A binder for this site has to satisfy several kinds of chemistry at once. The target, a DUF5659 domain-containing protein from Bacillota, presents strands that mix greasy and charged side chains, flanked by loops where phenylalanines lie close to polar groups. The problem is to cover the oily parts without leaving their polar neighbours short of partners.

Target sequence: MKDSNFEKLQKLYEQGYRCIRYDDVKDEKMNIYLQNFDIEEKTKALEVLDFNEKVQVIDFINKNNLFK

The starting design is a helical minibinder of 94 residues: SAFERYKKLFLRLKKMFEKAKNEKELEKVKKEVIKELEKVFKKVLKKVKDKKEREKAIRQFKMYVEALKEMPMGQYPVLYHFVEMLYMVEAKNN

The predicted pose of the binder on its target:
């Protein structure tokens, strides 16, 4: 069973990763760069090709905070 | 409340970034914001009595500073996670 990129992003956040930046170039793949701030300095990248997934993950990244 | 203080801090710092119109201005804002967050962190760190918790907070602070240096124009996830971390450390050690 394949996890969607949105599901993968949610699982990474549960593990302590947080998005630090993303490449938002129109009509191209989007790279999301993540860093773990809780246990050790580890980084990962997530690649999103699907337009609908791009919308989902950007929305999550920008709304997943306590101060909005 | 502490939550409201950190919310105001985040919103003010975000406005500083929103005013930057080019990479040169962005780098100046990054330096100013880091200095402000260092001041906040020093006050918060005084409340952290546990040695291991203090060492973790210092490590996290340094990681967020490096991440903030790489923050591109128009994206603020690093900023709110940074301020959120400071709030969480203070709230845990009120």
């Amino acid at each position: 069973m394949k996890d969607s990129n949105f599901e993968k992003l949610q699982k990474l956040y549960e593990q302590g990763y947080r998005c630090i930046r993303y490449d938002d170039v129109k009509d191209e793949k989007m790279n999301i760069y993540l860093q773990n701030f809780d246990i050790e300095e580890k980084t990962k990248a997530l690649e999103v090709l699907d337009f609908n997934e791009k919308v989902q993950v950007i929305d999550f990244i920008n709304k997943n905070n306590l101060f909005k | 409340s502490a939550f409201e203080r950190y919310k105001k801090l985040f919103l003010r710092l975000k406005k500083m970034f929103e005013k930057a119109k080019n990479e040169k201005e962005l780098e100046k804002v990054k330096k100013e914001v880091i200095k402000e967050l260092e001041k906040v962190f020093k006050k918060v760190l005084k409340k952290v009595k546990d040695k291991k918790e203090r060492e973790k907070a210092i490590r996290q602070f340094k990681m967020y500073v490096e991440a903030l240096k790489e923050m591109p124009m128009g994206q603020y996830p690093v900023l709110y996670h940074f301020v959120e971390m400071l709030y969480m450390v203070e709230a845990k050690n009120n």

Every structure and every effect on binding here comes from a computational prediction, and none has been measured. Each step mutates the template, meaning the best design so far.

## Step 1: Y80Q

Binder Y80, in helix 4, hydrogen-bonds to the backbone of target I61 and rests against N65. What happens with a glutamine there?

Result: Predicted affinity is about unchanged, and the template stays. Q80 hydrogen-bonds to target N65 and the backbone of N64, which may compensate for the lost bond.

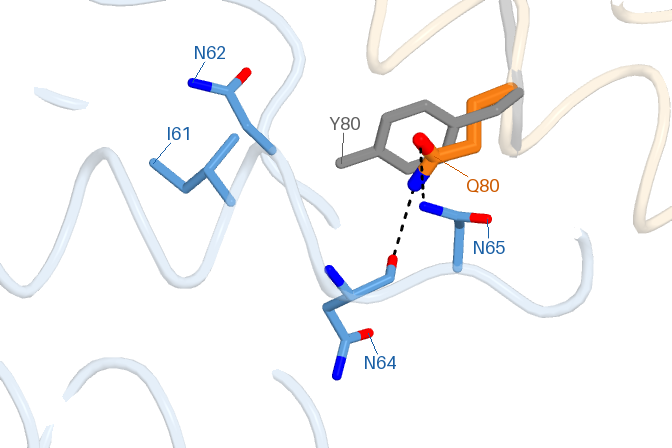
Y80Q near target I61, N62, N64 and N65, with the old side chain gray, the new one orange and target residues blue. Each close-up shows one of several predicted models, with close polar atoms joined by dashes; some don't hold up in repeat predictions, and the text doesn't count them.

## Step 2: Q75T

In a binder loop, Q75 lies against target Y22 and hydrogen-bonds to its backbone. How does threonine compare?

Result: The variant scores below the template. T75 still touches Y22 but loses the hydrogen bond, probably because it is too short to reach.

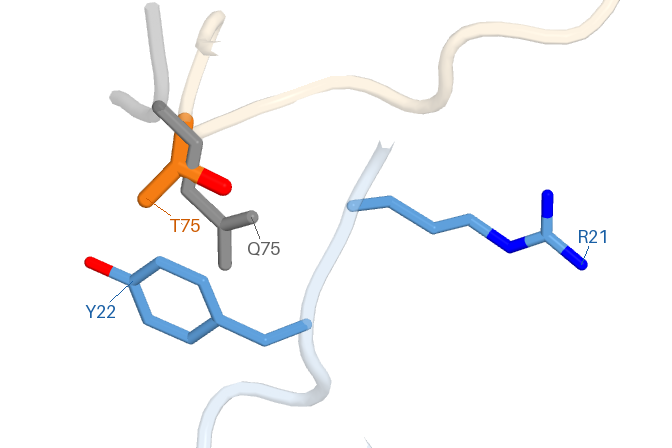
Q75T beside target R21 and Y22.

## Step 3: A67L+Q75F+V83F

Binder A67 in helix 3 touches target F37, Q75 bonds to target Y22, and V83 in helix 4 meets target F67. What do larger, hydrophobic side chains do here?

Result: Predicted affinity decreases. L67 adds contact with target I20, F75 spreads over I20, R21 and Y22, and F83 stays on F67. The extra packing may not repay the lost bond to Y22, though any of the mutations could contribute.

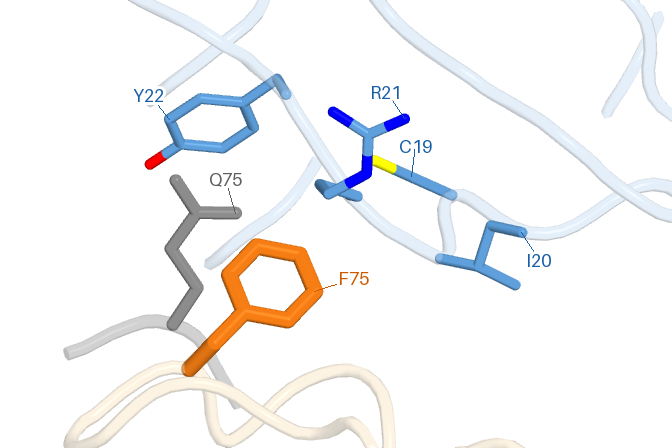
Q75F with target C19, I20, R21 and Y22.

## Step 4: R59H+Y80E+E84P

Binder R59 in helix 3 only brushes target D38 and E40. In helix 4, Y80 contacts target I61 and N65, and E84 leans on target L66. How does the design respond when all three change?

Result: It scores far below the template, and no reliable binding arrangement emerges. Proline tends to disrupt helices, making E84P a plausible but unproven cause.

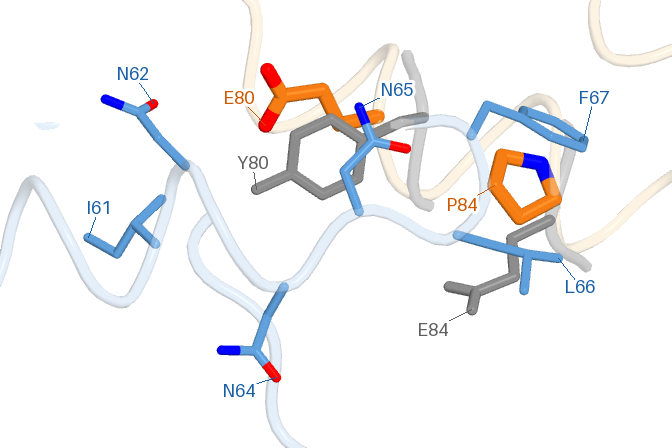
Y80E and E84P with target I61, N62, N64, N65, L66 and F67.

## Step 5: Q75R

Arginine is long and can donate hydrogen bonds. What if it replaces binder Q75 against target Y22 and its backbone?

Result: Predicted affinity decreases sharply. The binder cannot be placed with confidence, so there are no contacts to interpret. Arginine's added length or charge may not suit the spot.

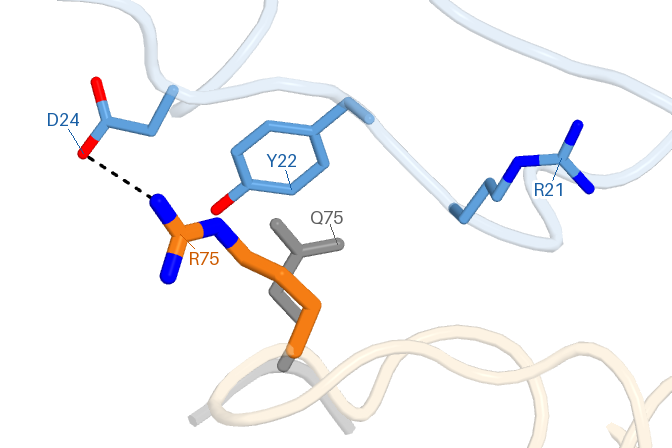
Q75R with target R21, Y22 and D24.

## Step 6: M88K

Binder M88, in helix 4, just grazes target L66. What does a lysine do at this edge of the interface?

Result: The variant is expected to be a stronger binder and becomes the template. K88 also only grazes L66, so its contacts do not explain the gain.

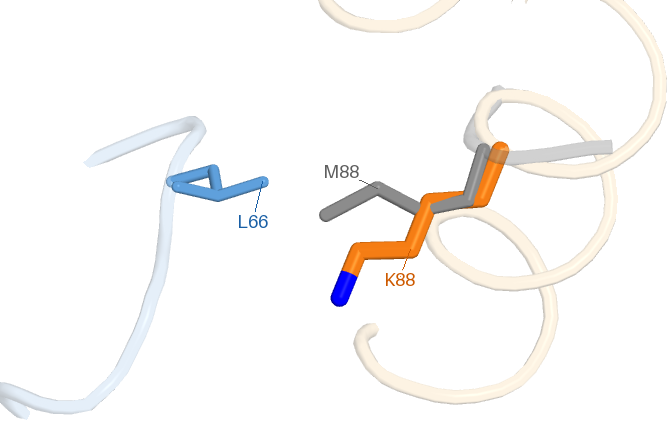
M88K beside target L66.

## Step 7: K7L+F10Y+Y80L

Binder K7 and F10, in helix 1, both press on target F67. In this template Y80 lies along target N64 through F67 and hydrogen-bonds to the L66 backbone. What comes of changing them together?

Result: Predicted affinity decreases greatly. L7 and Y10 still touch F67, while L80 keeps N65 and F67 but loses the hydrogen bond. Salt bridges from binder K56 to target D38 and from binder R59 to target E40 also vanish, suggesting a wider shift that cannot be pinned on one mutation.

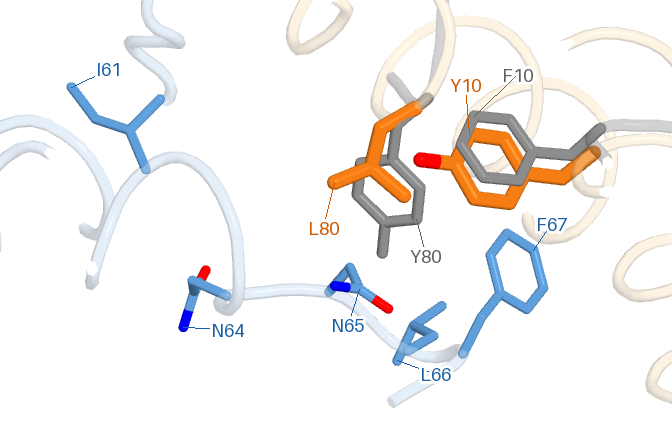
Y80L and F10Y with target I61, N64, N65, L66 and F67.

## Step 8: R59D+Y80R+V83L

Binder R59 pairs with target E40, Y80 lines the target's N64 to F67 loop, and V83 touches F67. How does this mix of charge and size changes fare?

Result: It scores below the template. D59 and L83 make no lasting target contact, while R80 hydrogen-bonds to the backbone of target I61 and K63. An aspartate facing the acidic D38 and E40 is probably unfavorable, though its effect is not isolated.

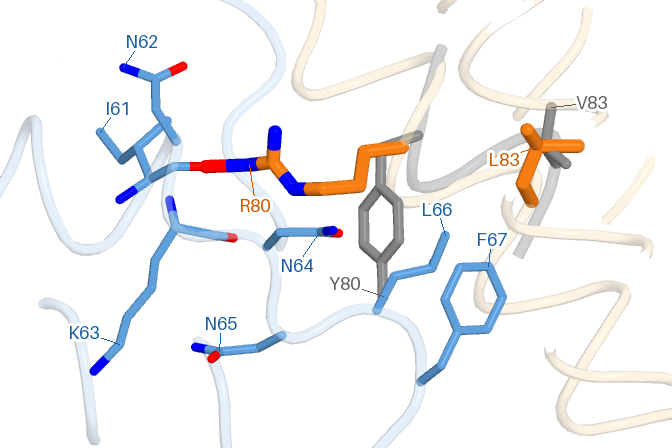
Y80R and V83L with target residues I61 through F67.

## Step 9: M63F+E84N+K88Y

Binder M63, in helix 3, sits against target Q35 and F37. E84 touches target L66, which K88 skims. What follows from two new aromatic rings and an amide?

Result: The design is expected to be a much weaker binder, with no dependable placement on the target. Crowding at position 63 or the loss of charge at 84 might be responsible.

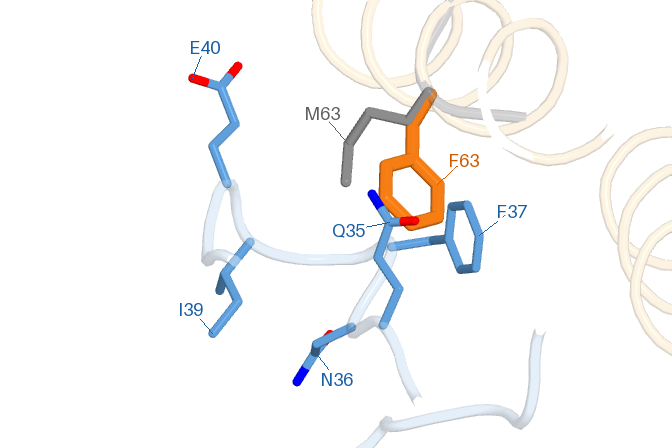
M63F, laid onto the earlier design's pose, with target Q35, N36, F37, I39 and E40.

## Step 10: E84K

Binder E84 rests on target L66. What does reversing its charge do?

Result: Predicted affinity decreases steeply. K84 makes only glancing contact with target F67 and K68, binder F3 trades target L66 for K68, and binder K56 loses its salt bridge. A positive charge may sit poorly near the target's K68.

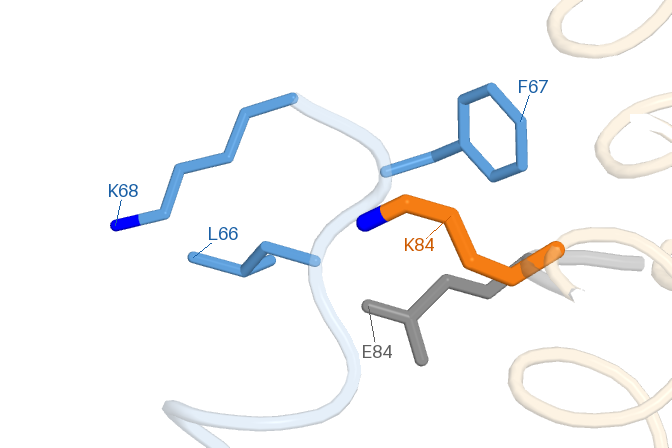
E84K with target L66, F67 and K68.

## Step 11: Y80I

Binder Y80 spans target N64 through F67 and bonds to the L66 backbone. How does a smaller, branched isoleucine compare?

Result: It scores above the template and is carried forward. I80 nestles against target N62 and N65, and binder E84 now touches N65 and hydrogen-bonds to the L66 backbone. Isoleucine's shape may let this loop settle against helix 4. Smaller size alone seems insufficient, since glutamine made little difference on an earlier template.

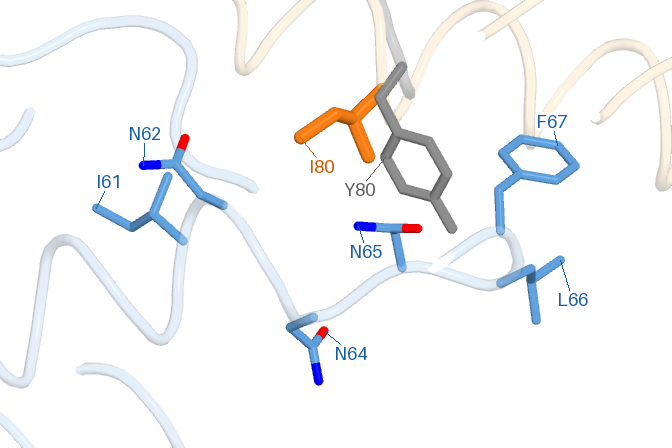
Y80I with target I61, N62, N64, N65, L66 and F67.

## Step 12: E84M

Binder E84 now contacts target N65, L66 and F67, including that backbone hydrogen bond. What happens with methionine, similar in length but uncharged?

Result: The variant scores far below the template. M84 retains only F67, and binder F3 and Y87 both lose target L66. The glutamate's polar tip appears to help position this loop.

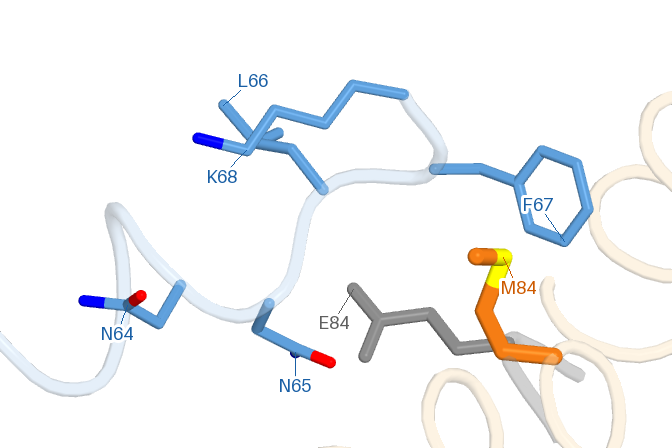
E84M with target residues N64 through K68.

## Step 13: F3L+P77N+V78A

Binder F3, in helix 1, covers target L66 and F67. Early in helix 4, P77 touches target C19 and I20, and V78 touches I20. What is the effect of trimming two side chains and replacing the proline?

Result: Predicted affinity increases, and all three mutations enter the template. L3 keeps F67, N77 keeps C19 and I20, and A78 scarcely reaches I20, while binder I80 gains target F67. Less bulk may allow a better fit, but no single mutation can take the credit.

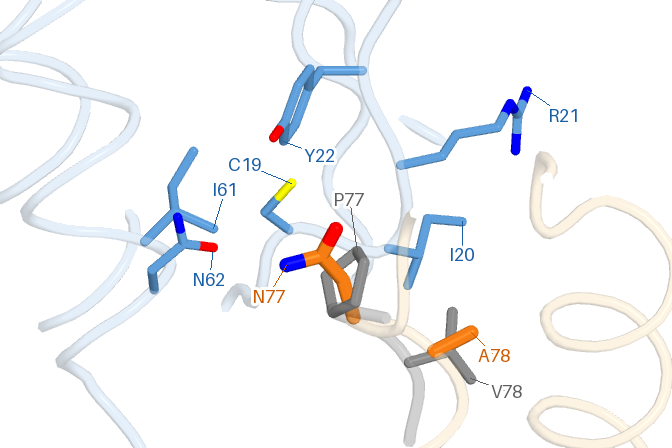
P77N and V78A with target C19, I20, R21, Y22, I61 and N62.

## Step 14: K7Y+E70R+A78F

Binder K7 lies on target F67, E70 in helix 3 forms a salt bridge with target R21, and A78 is at the fringe of target I20. What do two aromatics and a charge reversal bring?

Result: A much weaker binder is expected, and its position on the target is uncertain. R70 might repel R21, or the new rings might crowd the interface.

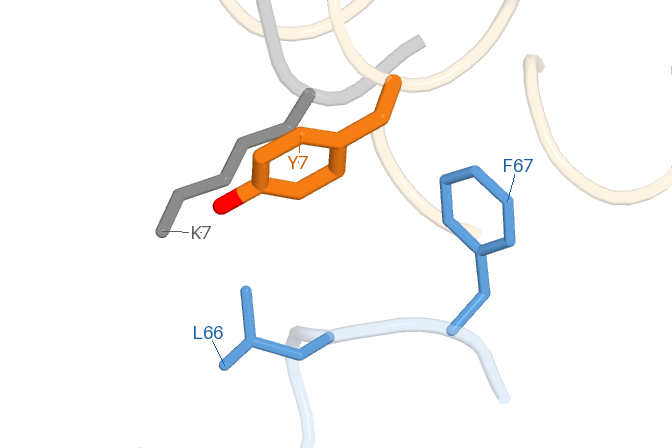
K7Y beside target L66 and F67.

## Step 15: L3K

Binder L3 touches target F67. How does a longer, charged lysine behave there?

Result: Predicted affinity decreases. K3 contacts target L66 and F67 and hydrogen-bonds to the L66 backbone. However, binder F10 loses target F67, A67 loses target F37, and K56 loses its bridge to target D38. Those losses seem to outweigh the local gain.

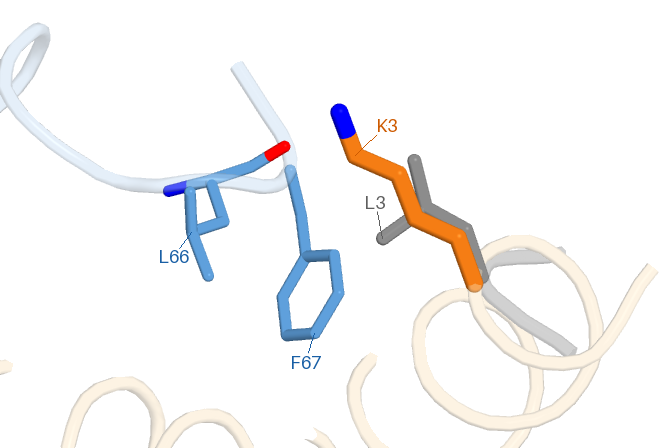
L3K beside target L66 and F67.

## Step 16: E84K

In the current template, binder E84 lies against target N65, L66 and F67 and bonds to the L66 backbone. What does lysine do in this setting?

Result: It scores below the template. K84 touches F67 and hydrogen-bonds to the backbone of target N64 and L66, while binder Y87 loses L66. Since a bond to L66 survives, the glutamate's charge or shape probably matters too.

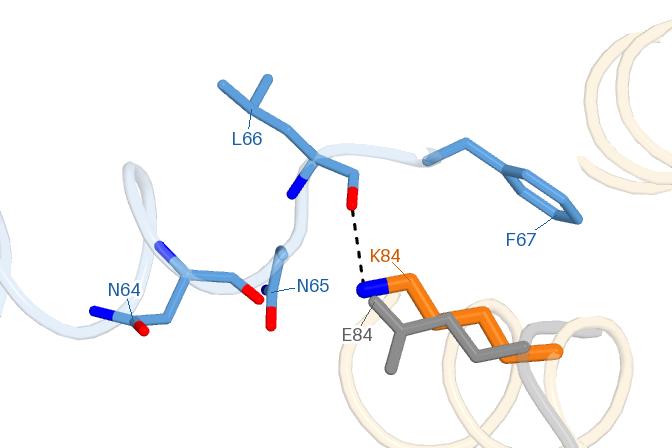
E84K with target N64, N65, L66 and F67.

## Step 17: H81L

Binder H81, in helix 4, leans on target R18. What changes with leucine?

Result: Predicted affinity holds roughly level, so H81 stays. L81 touches both R18 and target I20, but binder I80 loses target F67, perhaps an even trade.

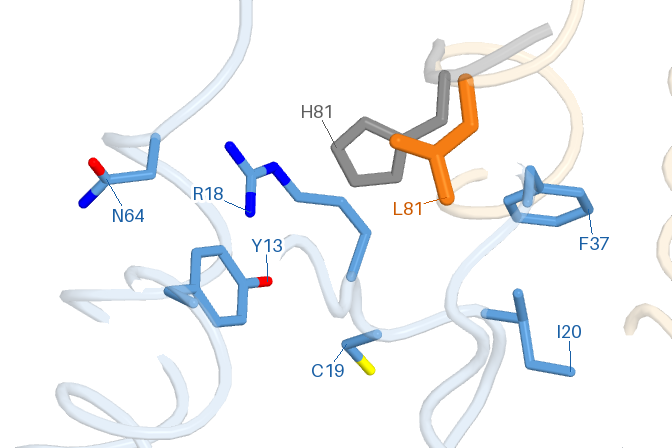
H81L with target Y13, R18, C19, I20, F37 and N64.

## What this target wants

The best design carries F3L+P77N+V78A+Y80I+M88K. It scores far above the starting design, and its interface is predicted with confidence.

Final sequence: SALERYKKLFLRLKKMFEKAKNEKELEKVKKEVIKELEKVFKKVLKKVKDKKEREKAIRQFKMYVEALKEMPMGQYNALIHFVEMLYKVEAKNN

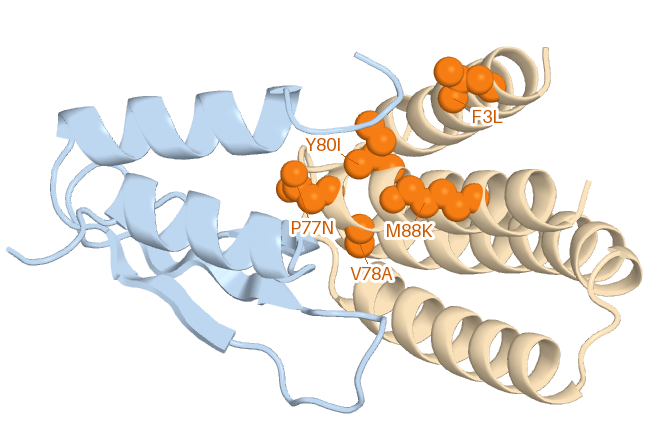
The final complex, with the target pale blue, the binder pale orange and side chains that differ from the start as orange spheres.

The predictions favor a largely hydrophobic cradle for target F67, built from binder L3, Y6, K7, F10, I80 and V83, with Y87 and K88 against target L66. Target F37 rests on binder M63, Y64 and A67. Isoleucine is preferred to tyrosine at binder position 80, leucine to lysine at 3, and lysine to methionine at 88. Facing the target's strands, N77 and A78 are favored as a package with L3, while position 81 accepts histidine or leucine.

Among the binder's polar residues, the clearest preferences are glutamine at 75, bonded to the backbone of target Y22, and glutamate at 84, bonded to that of target L66. Every replacement tried at either position gives lower predicted affinity. The best design also matches charges, pairing binder K56, R59 and E70 with target D38, E40 and R21 respectively, while binder Q60 hydrogen-bonds to target D38 and the F37 backbone.

With less certainty, because these mutations come in groups, the predictions argue against reversing the charges at binder 59 and 70, putting proline at 84, or adding aromatic bulk across the interface. They favor side chains of modest size that fit around the target's hydrophobic residues and leave the polar contacts intact.